The binder covered a largely helical, strongly acidic face of bacteriohemerythrin from an uncultured Cellulosilyticum species, together with an adjoining loop. Every structure here was computed, and every outcome was inferred from those models rather than measured.

Target sequence: MIQWKESYRIGVDIIDEQHKKLFDLAEEAEEMLELPEHSDKFDEIVEIVNELRDYVKYHFAEEEKILFEIQYSKFFKHKVAHNDFVDYIYKLDMDEIDRHQNDKILELLRALNDWLVEHVLVEDRQWSEVYKTKM

Starting binder: QLKEKIYRLKREFRRERRKDPKFRQFLRVFRKLSKKLQPGSGETWRKFRKARRKVRRKFDKEFDKKLKKAIKKVKQ

Predicted complex (target, then binder):
Amino acid sequence: MIQWKESYRIGVDIIDEQHKKLFDLAEEAEEMLELPEHSDKFDEIVEIVNELRDYVKYHFAEEEKILFEIQYSKFFKHKVAHNDFVDYIYKLDMDEIDRHQNDKILELLRALNDWLVEHVLVEDRQWSEVYKTKM
Amino acid sequence: QLKEKIYRLKREFRRERRKDPKFRQFLRVFRKLSKKLQPGSGETWRKFRKARRKVRRKFDKEFDKKLKKAIKKVKQ
Repeated sequence: MIQWKESYRIGVDIIDEQHKKLFDLAEEAEEMLELPEHSDKFDEIVEIVNELRDYVKYHFAEEEKILFEIQYSKFFKHKVAHNDFVDYIYKLDMDEIDRHQNDKILELLRALNDWLVEHVLVEDRQWSEVYKTKM
Repeated sequence: QLKEKIYRLKREFRRERRKDPKFRQFLRVFRKLSKKLQPGSGETWRKFRKARRKVRRKFDKEFDKKLKKAIKKVKQ
């Protein structure tokens, strides 16, 4: 169960709101599992994946601007992690997703949860502490 | 093979649903709105998402019933 919590704030308002949006997209994917197993979820899955693809690129670009501006010492490592996640999201096999909709939604949710826990709540918090000392 | 038949039934009913002019208009309107709301509007996004889901369920209801019947026949 993926849910935004106020304890997830890193203290950079524009980025915190973008993180909320990421959790909202994951929650929407989780809500599809509440639909009957026989229902065809493919069009809705495609919409969520496309929204995730677009928003992840937007969000990473905004975050990387901040990291570059403060000359964050781990900027390139952070950007590599961003690029790897974009690759994962863009390389999703939509034919396999269509064939195994519920199983693939669950797989996507686990990947999103693992990534959100590690990257957003740990890695982004680290750079936010540096940001606060410079602003 | 049963899994393959069910998969092809889903694709067939999906194509039929996509031909509905009201469903096509729903997709165009909400896709355009989704793009306008993408940056940073958490509460407005939540309201939009709920509205979109509610409308989509209305379109899906009758197609899901038909699909369930067709799957049940294939399993017999």

The starting design was a 76-residue minibinder rich in arginine and lysine. Its first helix faced target D40, D43, D98 and R99, and its second reached target K21 and E51. Its third laid a row of arginines along the target's carboxylates, from D24 to E51. Each step edited the running best, and edits were carried forward only when the design ranked better.

The first step, R57→Y, gave a poorer predicted binder. In helix 3, the arginine had rested against target L35 and paired with E44, whereas tyrosine found no lasting partner. Binder R56 picked up a salt bridge to E44, apparently without making good the loss.

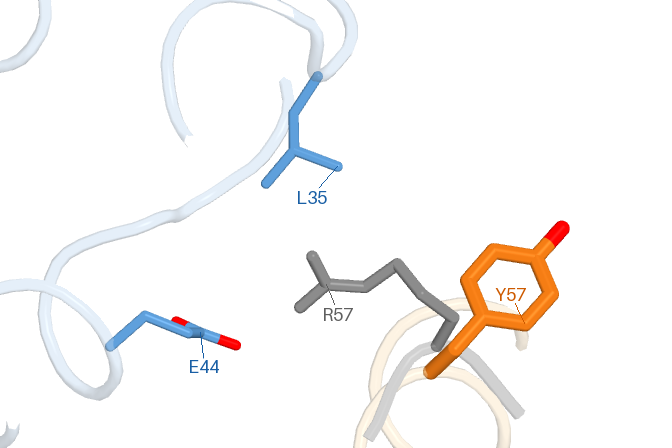
R57→Y near target L35 and E44, with the old side chain gray, the new one orange and target residues blue. The close-ups each come from a single predicted structure, whose polar contacts are dashed; the text goes by what most predictions agree on, which may be fewer bonds.

With R46→N/R53→L, predicted affinity decreased. The short, neutral asparagine gave up salt bridges to target D24 and E27. Leucine kept the contact with target E31 and added E34 and L35 as the binder shifted. Lost charge pairing may have outweighed the extra packing.

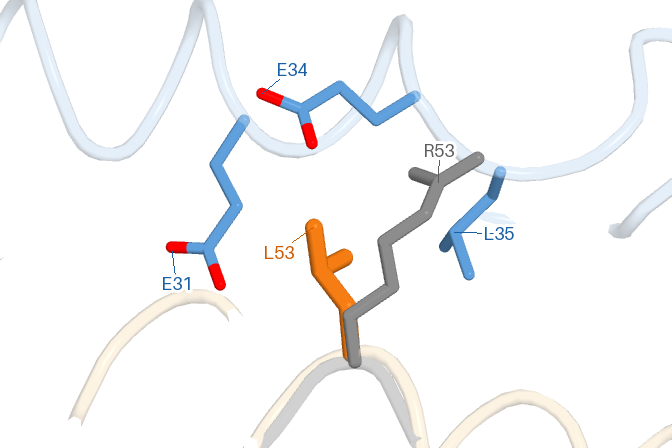
R53→L near target E31, E34 and L35, with the old binder laid onto the new pose.

The pair R56→G/K68→Y ranked far worse. Tyrosine lay against target H38 as lysine had, but glycine abandoned target E44 and E47, and binder R52 lost its salt bridges too. Glycine also tends to destabilize helices, though neither edit was tested alone.

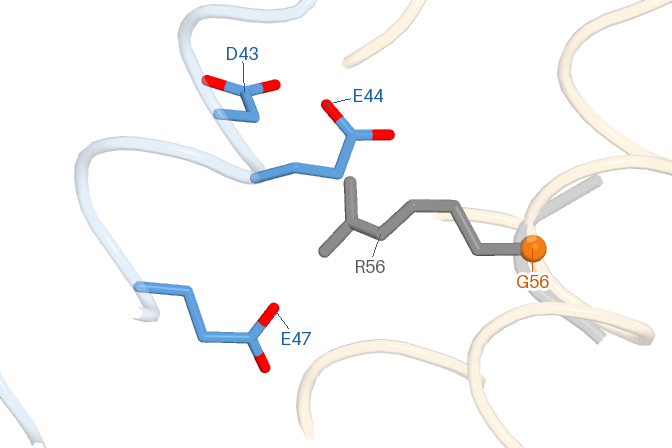
R56→G beside target D43, E44 and E47.

After K10→E/R57→K, predicted affinity decreased sharply, and the binder could not be placed reliably. K10 had grazed the target loop from E37 to D40, where glutamate could be repelled, while lysine might not reproduce the hold of R57 on target L35 and E44. Either edit could have been responsible.

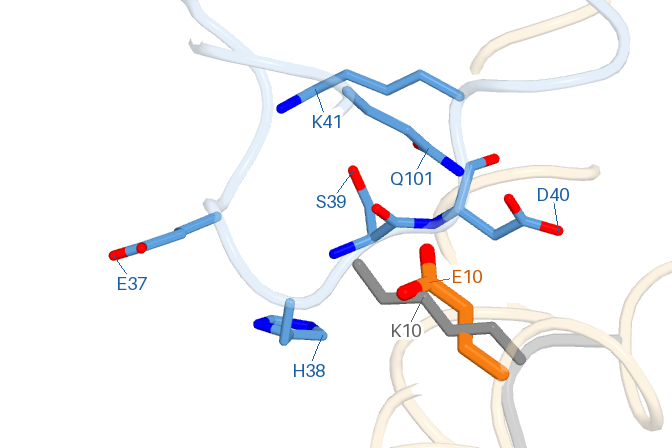
K10→E near target E37, H38, S39 and D40, with the variant laid onto the earlier pose.

Under R53→Y/R56→Q, the modelled interface deteriorated greatly. Position 53 moved from target E31 to the hydrophobic M32 and L35, while glutamine only brushed E44 and lost the salt bridge to E47. Farther along helix 3, contacts with target H38 and S39 also disappeared.

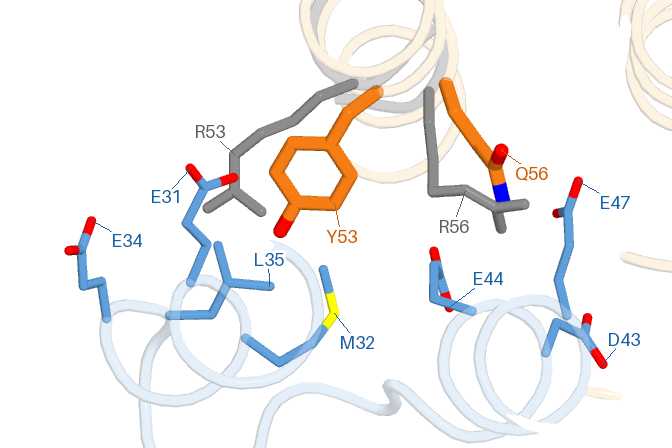
R53→Y/R56→Q among target E31, M32, L35, E44 and E47.

The R17→H/R57→E variant was expected to be a much weaker binder. No dependable arrangement of the complex emerged. R17 had paired with target D40 and D43, and R57 with E44, so the edits probably removed attraction in helix 1 and introduced repulsion in helix 3.

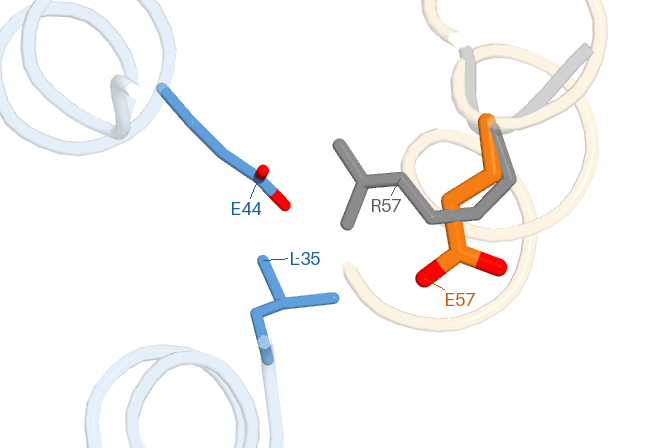
R57→E near target L35 and E44, with the variant laid onto the earlier pose.

Next, K10→N/R11→Q ranked worse. Neither amide in helix 1 held a stable contact, the salt bridge from R11 to target D98 vanished, and the binder sat differently. The positive charges may have helped to orient this helix.

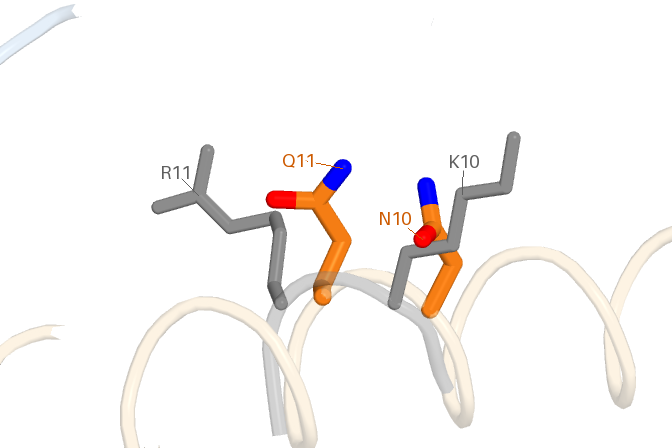
K10→N/R11→Q, with the old binder laid onto the new pose.

With S34→N/Q38→S, predicted affinity increased, and this design became the running best. Both helix 2 positions kept their hydrogen bonds, 34 to target E51 and 38 through its backbone to K21, so the local contacts did not explain the gain. Elsewhere, binder R49 and R53 formed salt bridges to target E51 and E28, respectively, which may have contributed.

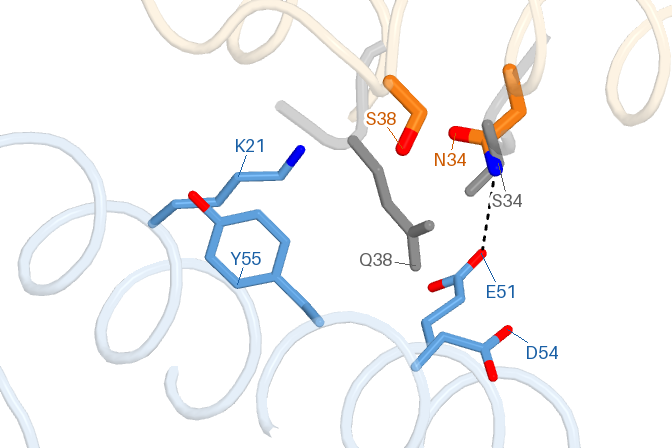
S34→N/Q38→S near target K21, E51, D54 and Y55.

The single edit R56→E produced a far poorer predicted binder, whose position on the target was uncertain. Arginine had lain against target E44 and paired with E47. A carboxylate facing those acids would presumably be repelled.

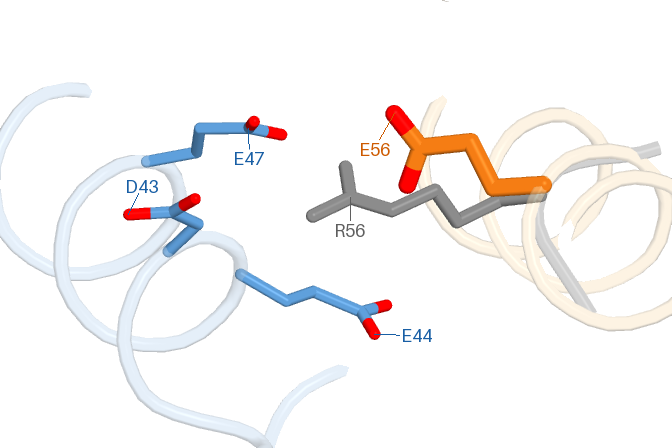
R56→E beside target D43, E44 and E47, with the variant laid onto the earlier pose.

In helix 1, Y7→H/R14→A ranked far worse and left no trustworthy model of the complex. Y7 had covered target D98 and R99, while R14 had bridged D40 and D98 and leaned on F42 and D43. Alanine offers neither that reach nor that charge, although its effect could not be separated from the histidine's.

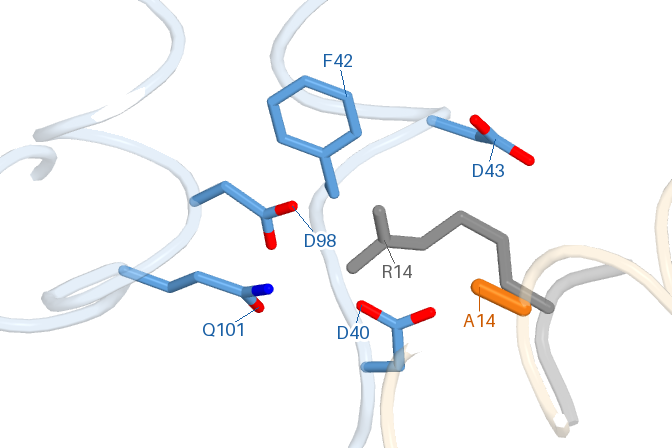
R14→A near target D40, F42, D43 and D98, with the variant laid onto the earlier pose.

With K10→E/D60→G, predicted affinity decreased steeply, and the binder had no clear placement. Removing D60 from beside target E44 should have eased repulsion, but glycine may have loosened helix 3. Meanwhile, glutamate replaced a lysine that had touched target D40, plausibly creating a new charge conflict.

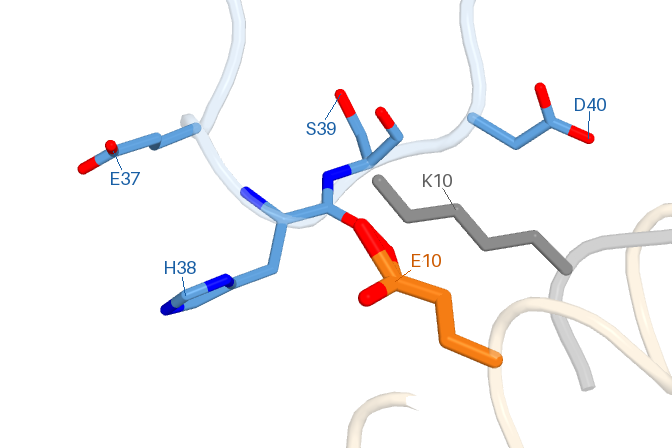
K10→E beside target E37, H38, S39 and D40.

The edit L27→Y left the ranking about the same and was not retained. Leucine in helix 2 had scarcely reached target E47, whereas tyrosine pressed against it and formed a hydrogen bond. Such a bond may gain little when it replaces bonds to water.

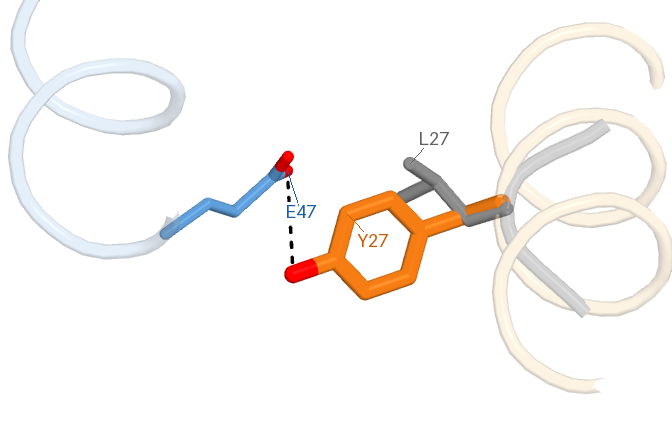
L27→Y beside target E47.

With S38→Y/D64→Q, the modelled interface improved, giving a new running best. Tyrosine preserved the backbone bond to target K21 and spread its ring over D54, Y55 and Y58. Glutamine stayed against target S39, added a hydrogen bond to the backbone of D40, and removed a negative charge near that acidic loop. Either edit could have helped, despite the loss of the bridge between binder R11 and target D98.

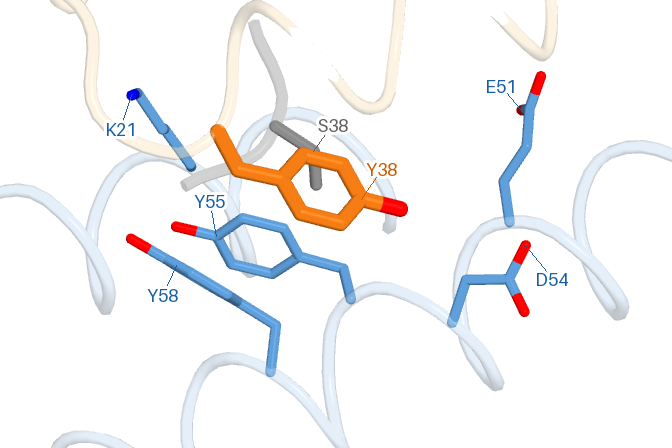
S38→Y near target K21, D54, Y55 and Y58, with the old binder laid onto the new pose.

After Y38→H, predicted affinity was essentially unchanged. Histidine made the same contacts with target K21, D54, Y55 and Y58, suggesting that either ring suited this patch. The running best kept tyrosine.

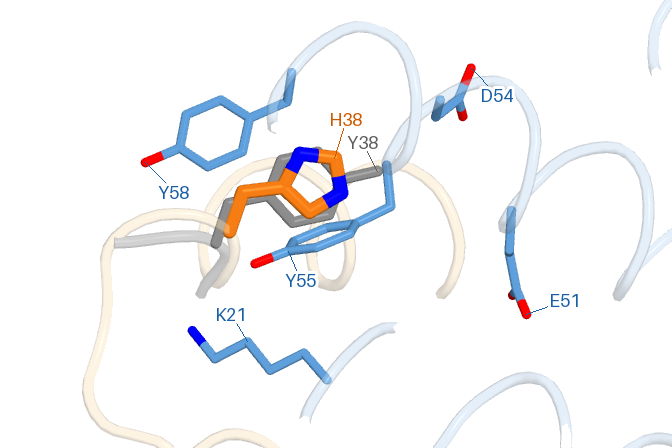
Y38→H near target K21, D54, Y55 and Y58.

The pair K10→R/K65→E ranked about level with the running best and was not carried forward. Arginine lay against target D40 as lysine had, keeping a positive charge beside the acidic loop. Position 65 in helix 3 had no lasting contact with the target before or after, which may be why its charge could be reversed.

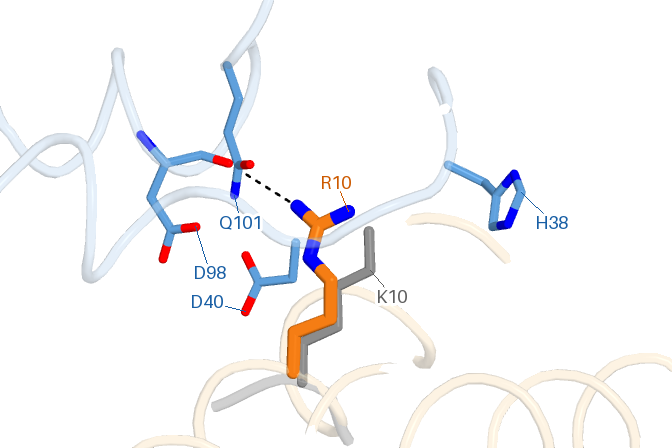
K10→R near target H38, D40, D98 and Q101.

The R56→W variant was expected to be a stronger binder and became the running best. Tryptophan gave up the salt bridge to target E47 but lay across D43, E44 and E47, while binder R31 switched from target D54 to E47. Taken with the glycine, glutamine and glutamate variants, this suggested that position 56 benefited from a large side chain covering the patch, which need not be positive.

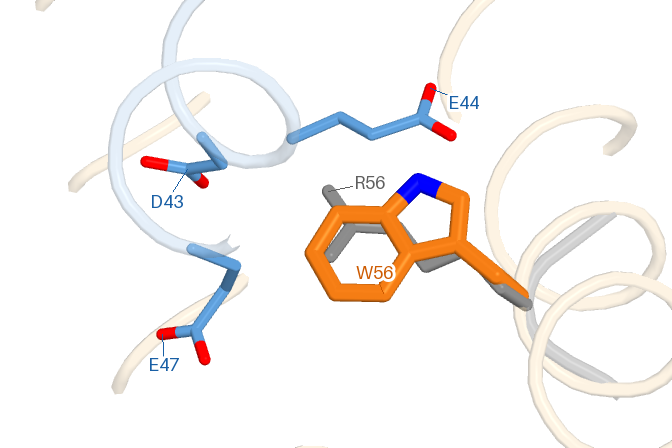
R56→W beside target D43, E44 and E47.

One helical turn away, R52→H ranked far worse. The shorter, mostly neutral histidine lost the salt bridge to target E51 and only skimmed E44. The binder shifted, and helix 2 lost contacts with target K21 and E47, so R52 may have held the wider interface in register.

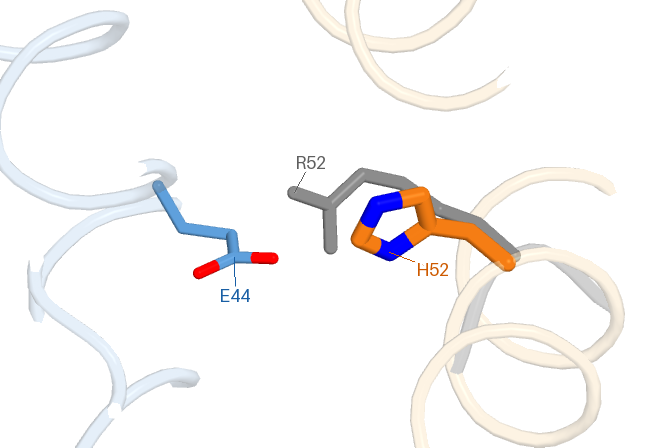
R52→H near target E44, with the old binder laid onto the new pose.

The loop edit S41→Q yielded a poorer predicted binder. Serine had lightly touched target K21, and glutamine made no persistent contact. Although other contacts formed, binder Y38 lost its backbone bond to K21 and its packing against target D54, hinting that the larger residue disturbed the neighbouring backbone.

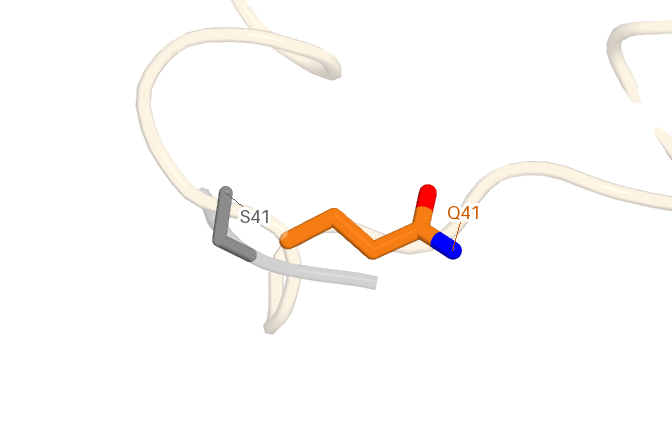
S41→Q, with the old binder laid onto the new pose.

With R14→Q/K68→R, predicted affinity decreased. Glutamine still reached target D40, F42 and D98, but hydrogen bonds replaced the salt bridges and its contact with D43 was lost. Arginine at 68 no longer rested on target H38. Both changes may have carried a cost.

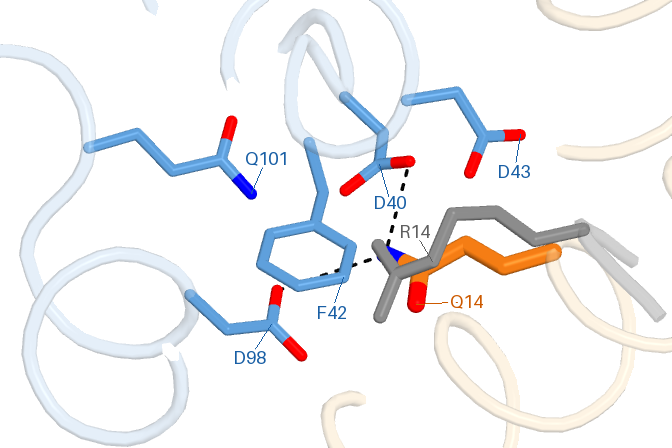
R14→Q among target D40, F42, D43 and D98.

The best design overall carried S34→N/Q38→Y/R56→W/D64→Q. It ranked far better than the start, and its interface was predicted with confidence.

Final binder: QLKEKIYRLKREFRRERRKDPKFRQFLRVFRKLNKKLYPGSGETWRKFRKARRKVWRKFDKEFQKKLKKAIKKVKQ

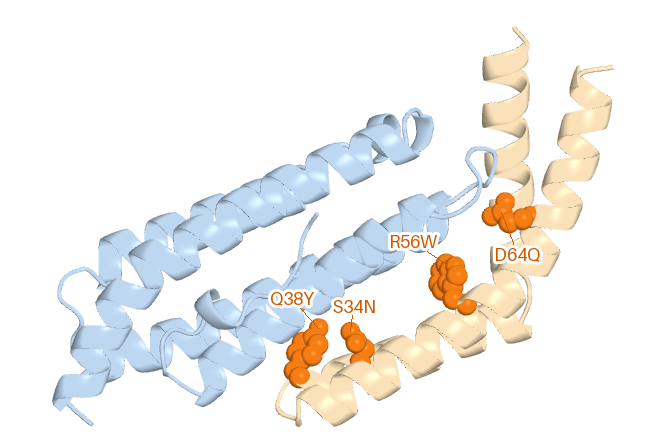
The whole final complex, with the target pale blue, the binder pale orange and side chains that differ from the start as orange spheres.

Against this target, the predictions favored long, positive side chains facing the carboxylates. Single edits supported binder R52 at target E51 and binder R57 at target E44 and L35. Paired edits pointed less directly to arginines at 11, 14, 17, 46 and 53, and to lysine or arginine at 10. The models also favored rings at two sites: tryptophan at 56 over target D43, E44 and E47, and tyrosine or histidine at 38 over target D54, Y55 and Y58, accompanied by a neutral glutamine at 64. They disfavored designs with acids at 10, 56 or 57, glycine in helix 3, histidine at 52, or the bulkier glutamine in place of the loop serine at 41.